Designing a nanobody against barstar

The target is barstar (barnase inhibitor) from Microlunatus.

Target sequence: MSGLRGGVRRVLGPAEEVGALLAEDGWDVGLVPRAGDDAALWDGLTSALALPGWFGRNLDALEEALHDLERPTALVVAAWWAYATARPDRWASLLELLTGRSAEEPPLLVVLAD

Starting nanobody, numbered sequentially along its chain: QVKLEESGGGLVQAGGSLRLSCAASGRTSSILDMGWFRQTPGKERELVAAIDLTSGSTHYADSVKGRFTISRDNAKSTVYLQMNSLKPEDTAVYYCAALLVDSLGFYWGPGTQVTVSS

Predicted complex (target, then binder):
Amino acid sequence: MSGLRGGVRRVLGPAEEVGALLAEDGWDVGLVPRAGDDAALWDGLTSALALPGWFGRNLDALEEALHDLERPTALVVAAWWAYATARPDRWASLLELLTGRSAEEPPLLVVLAD
Amino acid sequence: QVKLEESGGGLVQAGGSLRLSCAASGRTSSILDMGWFRQTPGKERELVAAIDLTSGSTHYADSVKGRFTISRDNAKSTVYLQMNSLKPEDTAVYYCAALLVDSLGFYWGPGTQVTVSS
């Protein structure tokens, strides 16, 4: 057993520093930059997870992409409160999806950073 | 472990004013920000105004700038929304929201109806 464990947690600290530490611990790290609207959120998720250009940019497509992860993956969300404020109901739905996936294998760790 | 309770909603004619209050109880020392969102049927909640309880810094949606003012009374763990020059498009359920130091999202009040008649 690798000892890497999934979950969703909040950290105080810059996303880049957190990501670097997670990479040293063996995670495949994706950084989602500050997102103030849906376009920025989906651009960030697409980049962080290296998704193809035809990715559907919706929660169902994301759930399928997360199911297909092959390695322990850490998703570091910078300035998470920006999207949560802009789209609080959509944030709640995204968080529910990520929380559900974080309990599955291979491990997904979601870090909500400054 | 925070409870939010809105008051002050009601019916008002266009051009009128209302003042909403939101009292927080429970673990109020952990609250970083408070604010107001609103929702009309069939639409998602949208930010109206927010205030950082430590610095006093405020933020407003463009649609309410110059007409609405958010303020706080930290001793009472209460925030207020003064709504002036009300328009029919301000009609909505107004929700108080709080962001705590350890939360992954907002805590919400039950909401208060504001209705602006033409």

Every structure and binding effect described here is a computed prediction, and nothing has been measured.

1. The binder's D33, in CDR1, has no lasting contact with the target. What does the charge reversal D33->R do? Result: Predicted affinity increases, and this variant becomes the template for further mutations. R33 lies against the target's helical W81, plausibly because arginine has the reach and the flat, cationic tip to suit an aromatic ring.

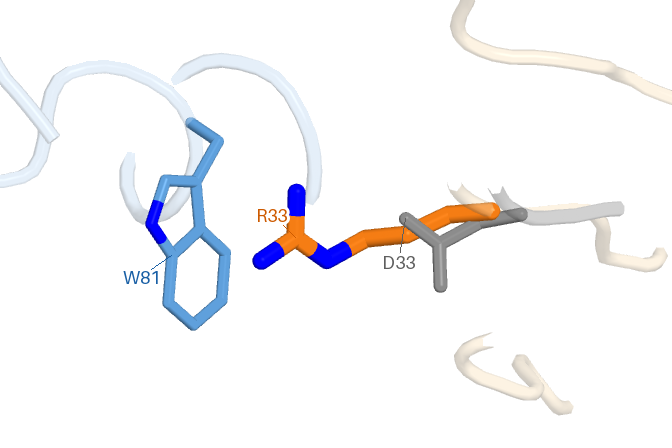
D33->R near the target's W81, with the old side chain gray, the new one orange and target residues blue. Dashes in these pictures mark polar contacts in a single prediction; the discussion ignores those that don't recur across predictions.

2. In the binder's CDR3, S103 makes a backbone hydrogen bond to R10, on a target strand. How does S103->E fare? Result: Computed binding goes down sharply. E103 only grazes the target's R10 and W80, and the hydrogen bond is gone. The opposite charges yield no salt bridge, perhaps because the longer side chain fits poorly here.

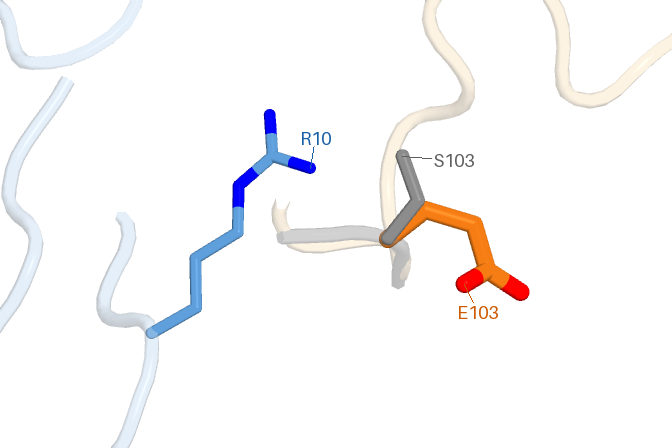
S103->E beside the target's R10.

3. The binder's L100, also in CDR3, has its own backbone hydrogen bond to the target's R10. What follows from L100->F? Result: The variant ranks worse. F100 retains the bond and its ring finds no new partner, so the contacts leave the decline unexplained.

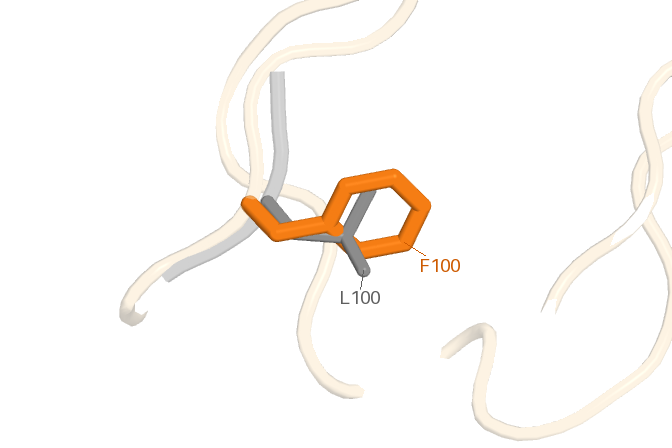
L100->F, with no target residue near enough to draw.

4. S103->Q replaces the binder serine bonded to the target's R10 with a neutral amide. How does the complex respond? Result: The modelled interface deteriorates greatly. Like glutamate, Q103 loses the bond and merely brushes the target's R10 and W80. This points to size rather than charge as the problem.

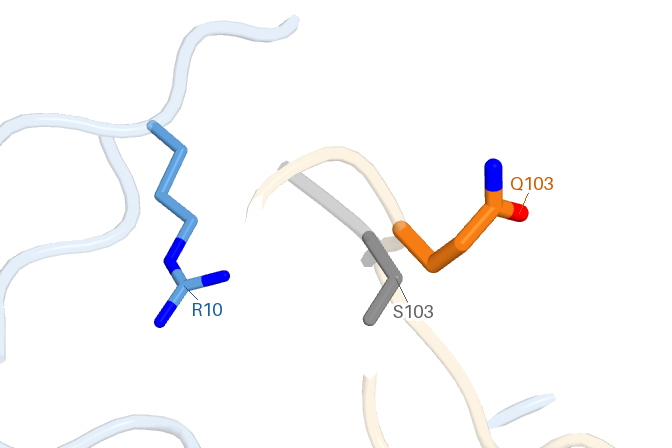
S103->Q alongside the target's R10.

5. The binder's L104, in CDR3, touches the target's V8, R10, L95 and L112, with a backbone hydrogen bond to W91. What comes of L104->F? Result: Predicted affinity increases greatly, and F104 joins R33 in the template. It keeps those contacts and reaches the target's W80, so the ring probably fills this largely hydrophobic pocket more completely. The binder's L32 and L99 now meet W81, and its V101 rests against R10, although its E44 stops packing against R90 and the R45–D89 and L100–R10 backbone bonds (binder residue first) disappear.

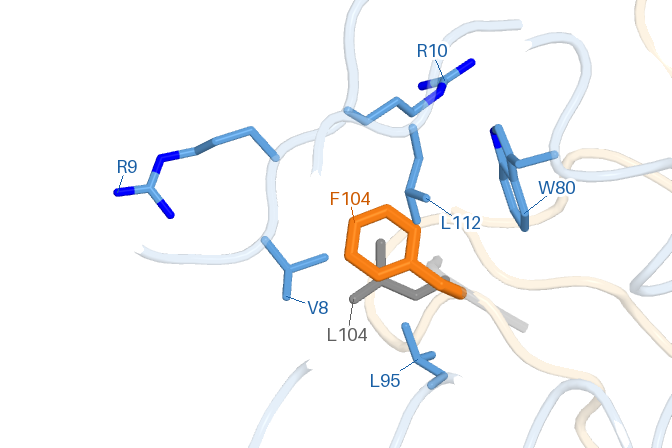
L104->F among the target's V8, R9, R10, W80, L95 and L112.

6. The binder's F104 sits among the target's V8, R10, W80, L95 and L112. What happens with the small, polar substitution F104->S? Result: The variant ranks far worse. S104 keeps only the backbone bond to the target's W91. The binder shifts, its L32 and L99 leaving W81 and its V101 no longer packing against R10, which suggests that the ring anchors the wider interface.

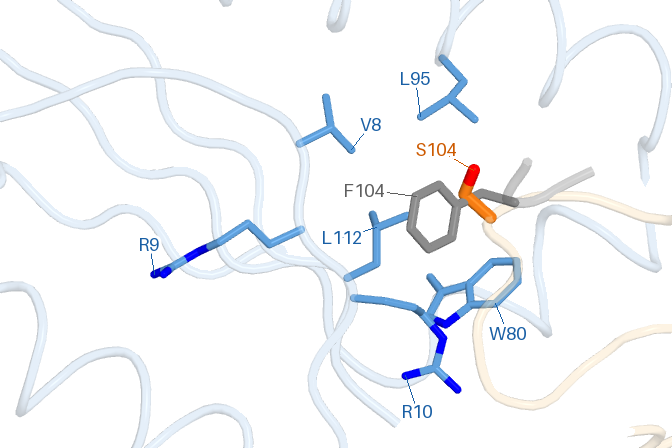
F104->S with the target's V8, R9, R10, W80, L95 and L112.

7. F106, in the binder's CDR3, lies over the target's helical T85 and P88. What is the effect of removing its side chain with F106->G? Result: The mutation is predicted to destabilize the complex severely, and the binder can no longer be placed reliably. Glycine presumably leaves this patch uncovered and may also loosen the loop.

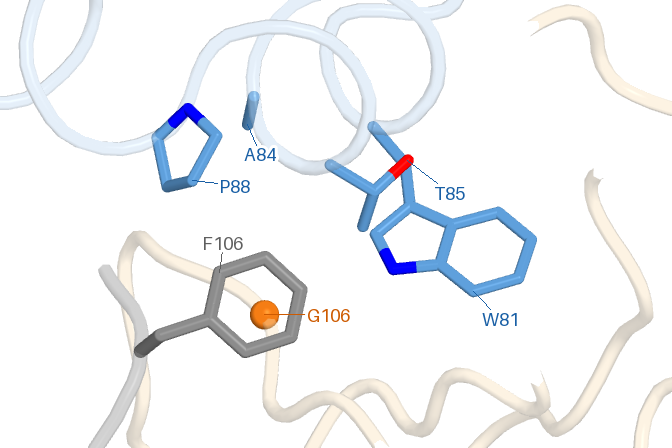
F106->G near the target's W81, A84, T85 and P88.

8. F106->W sets a larger ring where the binder meets the target's T85 and P88. How does it compare? Result: Computed binding is about unchanged, and the template keeps F106. W106 touches T85 and hydrogen-bonds to it, but no longer covers P88. Elsewhere, the binder's E44 and R45 gain contacts while its L32 and L99 leave the target's W81, so gains and losses may cancel.

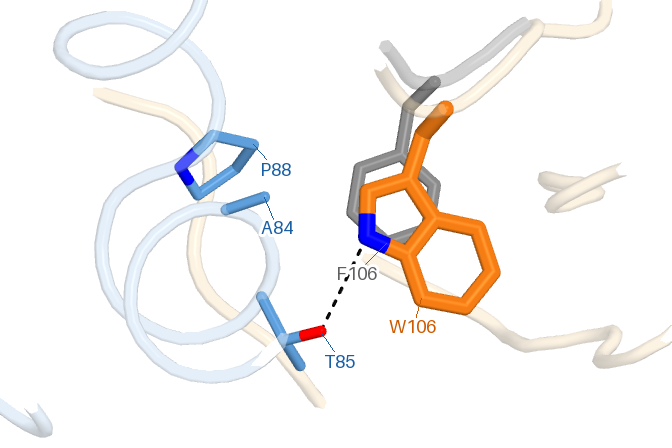
F106->W beside the target's A84, T85 and P88.

9. In the current template, the binder's L100 only skims the target's W80. What does a positive charge do here, through L100->K? Result: Predicted affinity decreases. K100 is just as peripheral, and the binder even gains a salt bridge from E44 to the target's R87 and a contact from V101 to W80. The contacts do not explain this; leucine may help shape CDR3 in a way neither lysine nor phenylalanine matches.

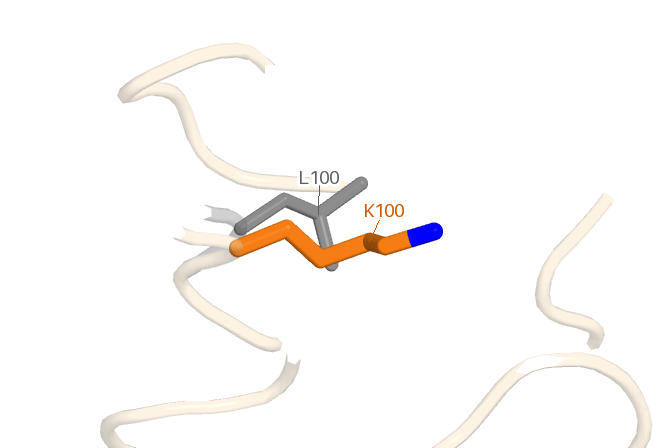
L100->K, with no target residue within drawing range.

10. The binder's L99, in CDR3, nestles against the target's helical W80, W81 and A84. How is L99->R received? Result: Computed binding goes down steeply, and no dependable bound arrangement emerges. A long, charged side chain is probably hard to accommodate in this nonpolar site.

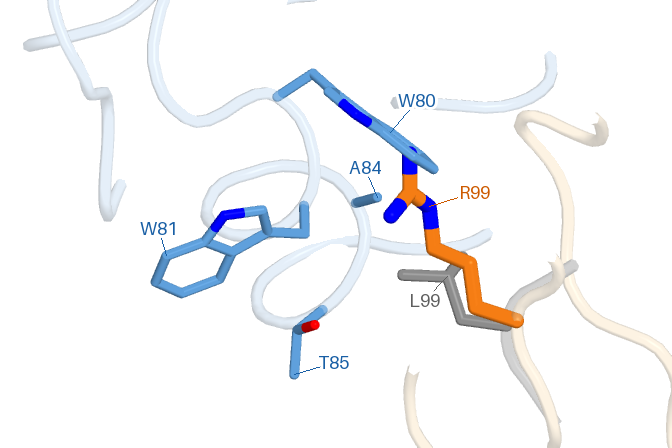
L99->R, overlaid on the template's pose, with the target's W80, W81, A84 and T85.

11. The binder's R33 leans on the target's W81. What changes with the short, hydrophobic replacement R33->V? Result: The modelled interface deteriorates badly. V33 makes no persistent contact, apparently lacking the reach. The binder's L32 and L99 also lose W81, and new contacts from its E44 to R90 and its F104 to R9 evidently do not compensate.

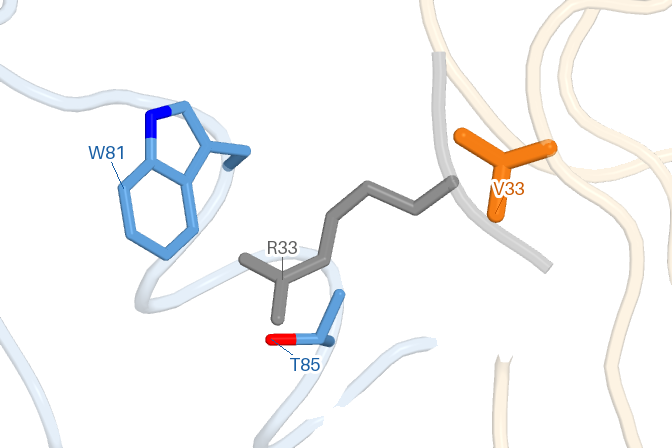
R33->V near the target's W81 and T85.

12. F106->K trades the binder's ring over the target's T85 and P88 for a flexible, charged chain. Where does that leave the complex? Result: The variant ranks far worse, and its position on the target is uncertain. Together with the glycine and tryptophan variants, this suggests that the site calls for a broad aromatic surface.

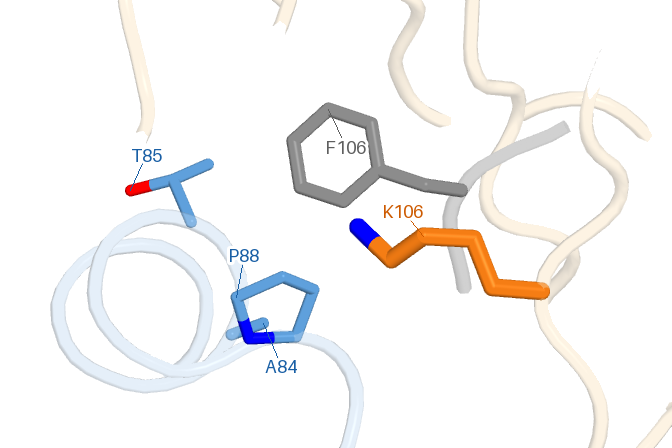
F106->K with the target's A84, T85 and P88.

13. V101, in the binder's CDR3, rests against the target's R10. What does the polar substitution V101->Q bring? Result: Predicted affinity decreases markedly. Q101 and the binder's S103 form backbone bonds to R10, but the close packing at 101 is lost, the binder's L32 and L99 leave W81, and its F104 leaves W80. Compact valine may hold the loop where it can engage both tryptophans.

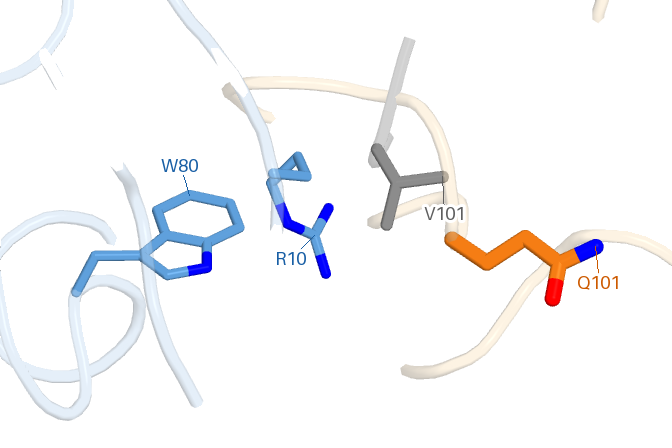
V101->Q next to the target's R10 and W80.

14. The binder's F104 occupies the pocket formed by the target's V8, R10, W80, L95 and L112. How does F104->K perform? Result: Computed binding goes down drastically, with no trustworthy placement of the binder. Lysine would likely bury a charge among hydrophobic groups and near the positive R10, without supplying the ring's bulk.

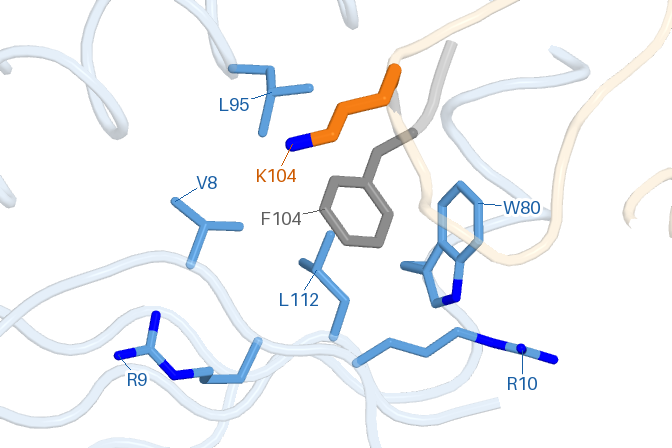
F104->K, superimposed on the template's pose, among the target's V8, R9, R10, W80, L95 and L112.

15. R33->W puts an aromatic ring where the binder's arginine meets the target's W81. What is the outcome? Result: The change is predicted to destabilize the complex strongly. W33 settles against the target's T85 instead, while the binder's L47 loses T85 and its L32 loses W81. Bulk alone seems unable to replace arginine's flexible reach and charge.

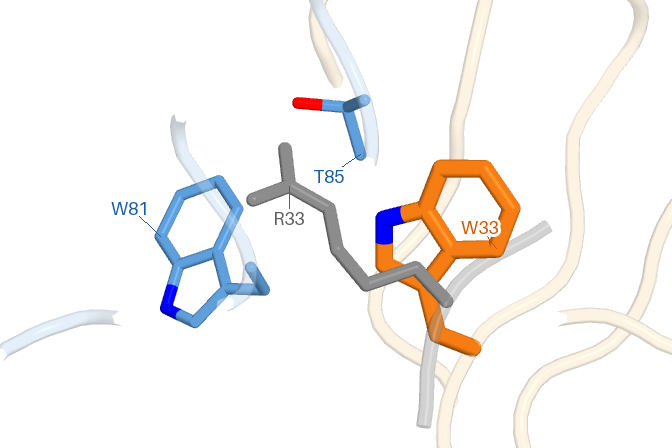
R33->W beside the target's W81 and T85.

16. V101->E introduces an acid where the binder's valine touches the target's R10. How does this pairing turn out? Result: The variant ranks far worse. E101 makes a backbone bond to R10 but no salt bridge, and the same contacts with the target's W80 and W81 vanish as with glutamine. The shared cause is probably the exchange of a compact nonpolar group for a longer polar one.

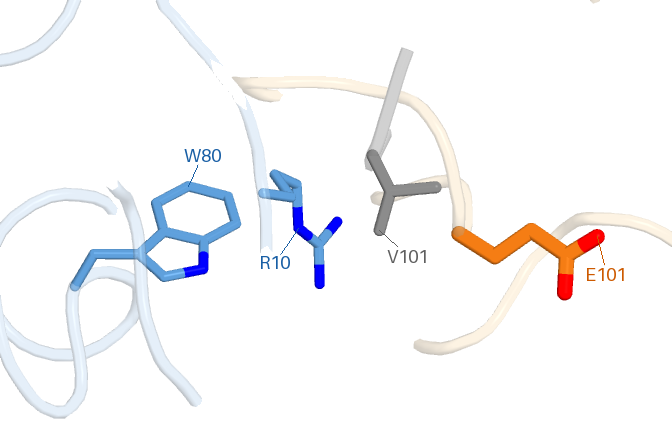
V101->E near the target's R10 and W80.

17. R33->I replaces the binder's arginine at the target's W81 with a branched side chain slightly larger than valine. What does it do? Result: Predicted affinity decreases substantially. I33 has no stable partner, and the binder's L32 and L99 again lose W81. Hydrophobicity appears to be of little use here unless the side chain reaches that ring.

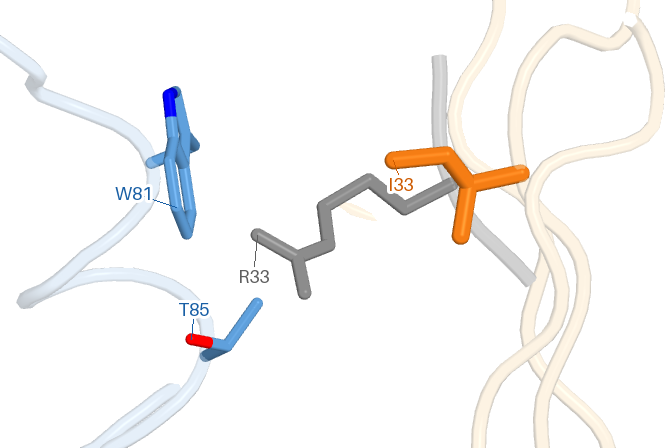
R33->I with the target's W81 and T85.

18. The binder's G105, in CDR3, makes no consistent contact with the target. What happens when G105->L gives it a side chain? Result: The modelled interface improves, and L105 enters the template. It meets the target's helical A92 and L95, probably extending the hydrophobic patch around the binder's F104.

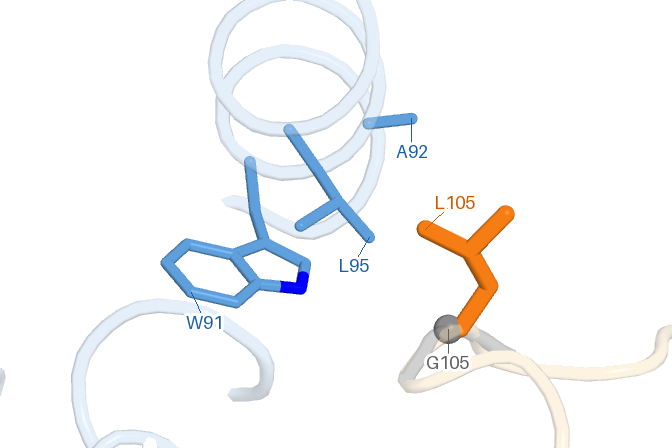
G105->L near the target's W91, A92 and L95.

19. The binder's L99 touches the target's W80, W81 and A84. How does the unbranched alternative L99->M compare? Result: Computed binding goes down. M99 keeps W80 and A84 but loses W81, and the binder's L32 gives up W81 while gaining R10. Methionine is less disruptive than arginine, but leucine's branched shape seems to fit better.

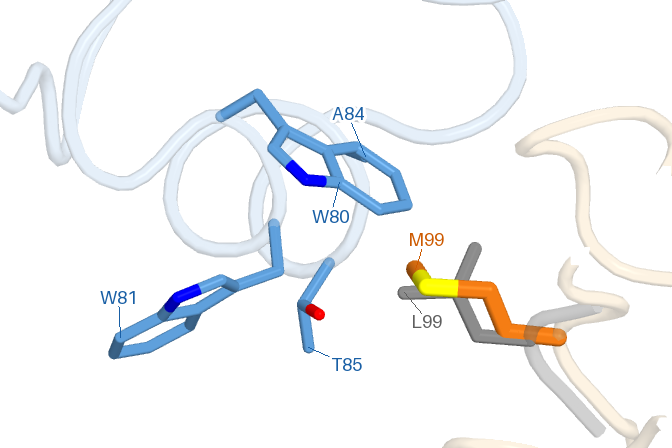
L99->M beside the target's W80, W81, A84 and T85.

The best design overall carries D33->R, L104->F and G105->L. It ranks far better than the starting nanobody, and its interface is predicted with confidence.

Final sequence: QVKLEESGGGLVQAGGSLRLSCAASGRTSSILRMGWFRQTPGKERELVAAIDLTSGSTHYADSVKGRFTISRDNAKSTVYLQMNSLKPEDTAVYYCAALLVDSFLFYWGPGTQVTVSS

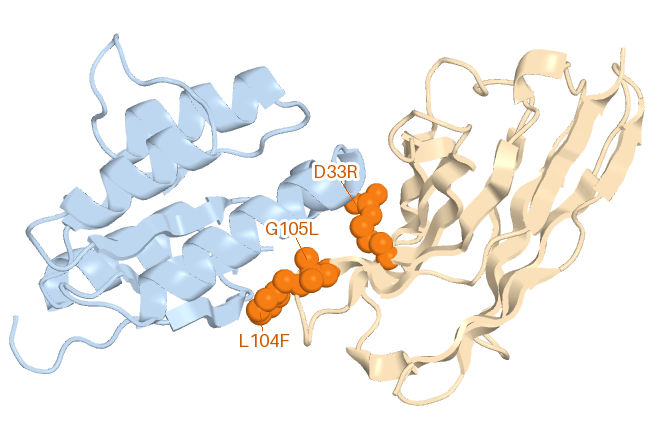
The whole final complex, with the target pale blue, the binder pale orange and the side chains that differ from the start as orange spheres.

Against this target, the predictions favor a largely hydrophobic CDR3. They prefer phenylalanine at binder position 104, in the pocket of the target's V8, R10, W80, L95 and L112, and leucine at 105, against A92 and L95. Position 106 calls for an aromatic ring near the target's T85, with phenylalanine and tryptophan about equal. Leucine at 99 and arginine at 33, accompanied by L32, engage the target's W81, while the binder's V101 rests on R10.

In the binder's framework, F37 and W108 touch the target's P88, and L47 touches T85. The binder's E44 forms salt bridges with R87 and R90, though it also lies near the like-charged D89, which pairs with the binder's R45. No variant tests these framework residues.

The predictions disfavor lysine or very small residues at binder positions 104 and 106, arginine or methionine at 99, and valine, isoleucine or tryptophan at 33. They also favor keeping L100 and avoiding glutamate and glutamine at 101 and 103, where neither acid forms a salt bridge with the target's R10. Above all, they favor nonpolar shapes that fit closely and keep both of the target's W80 and W81 engaged.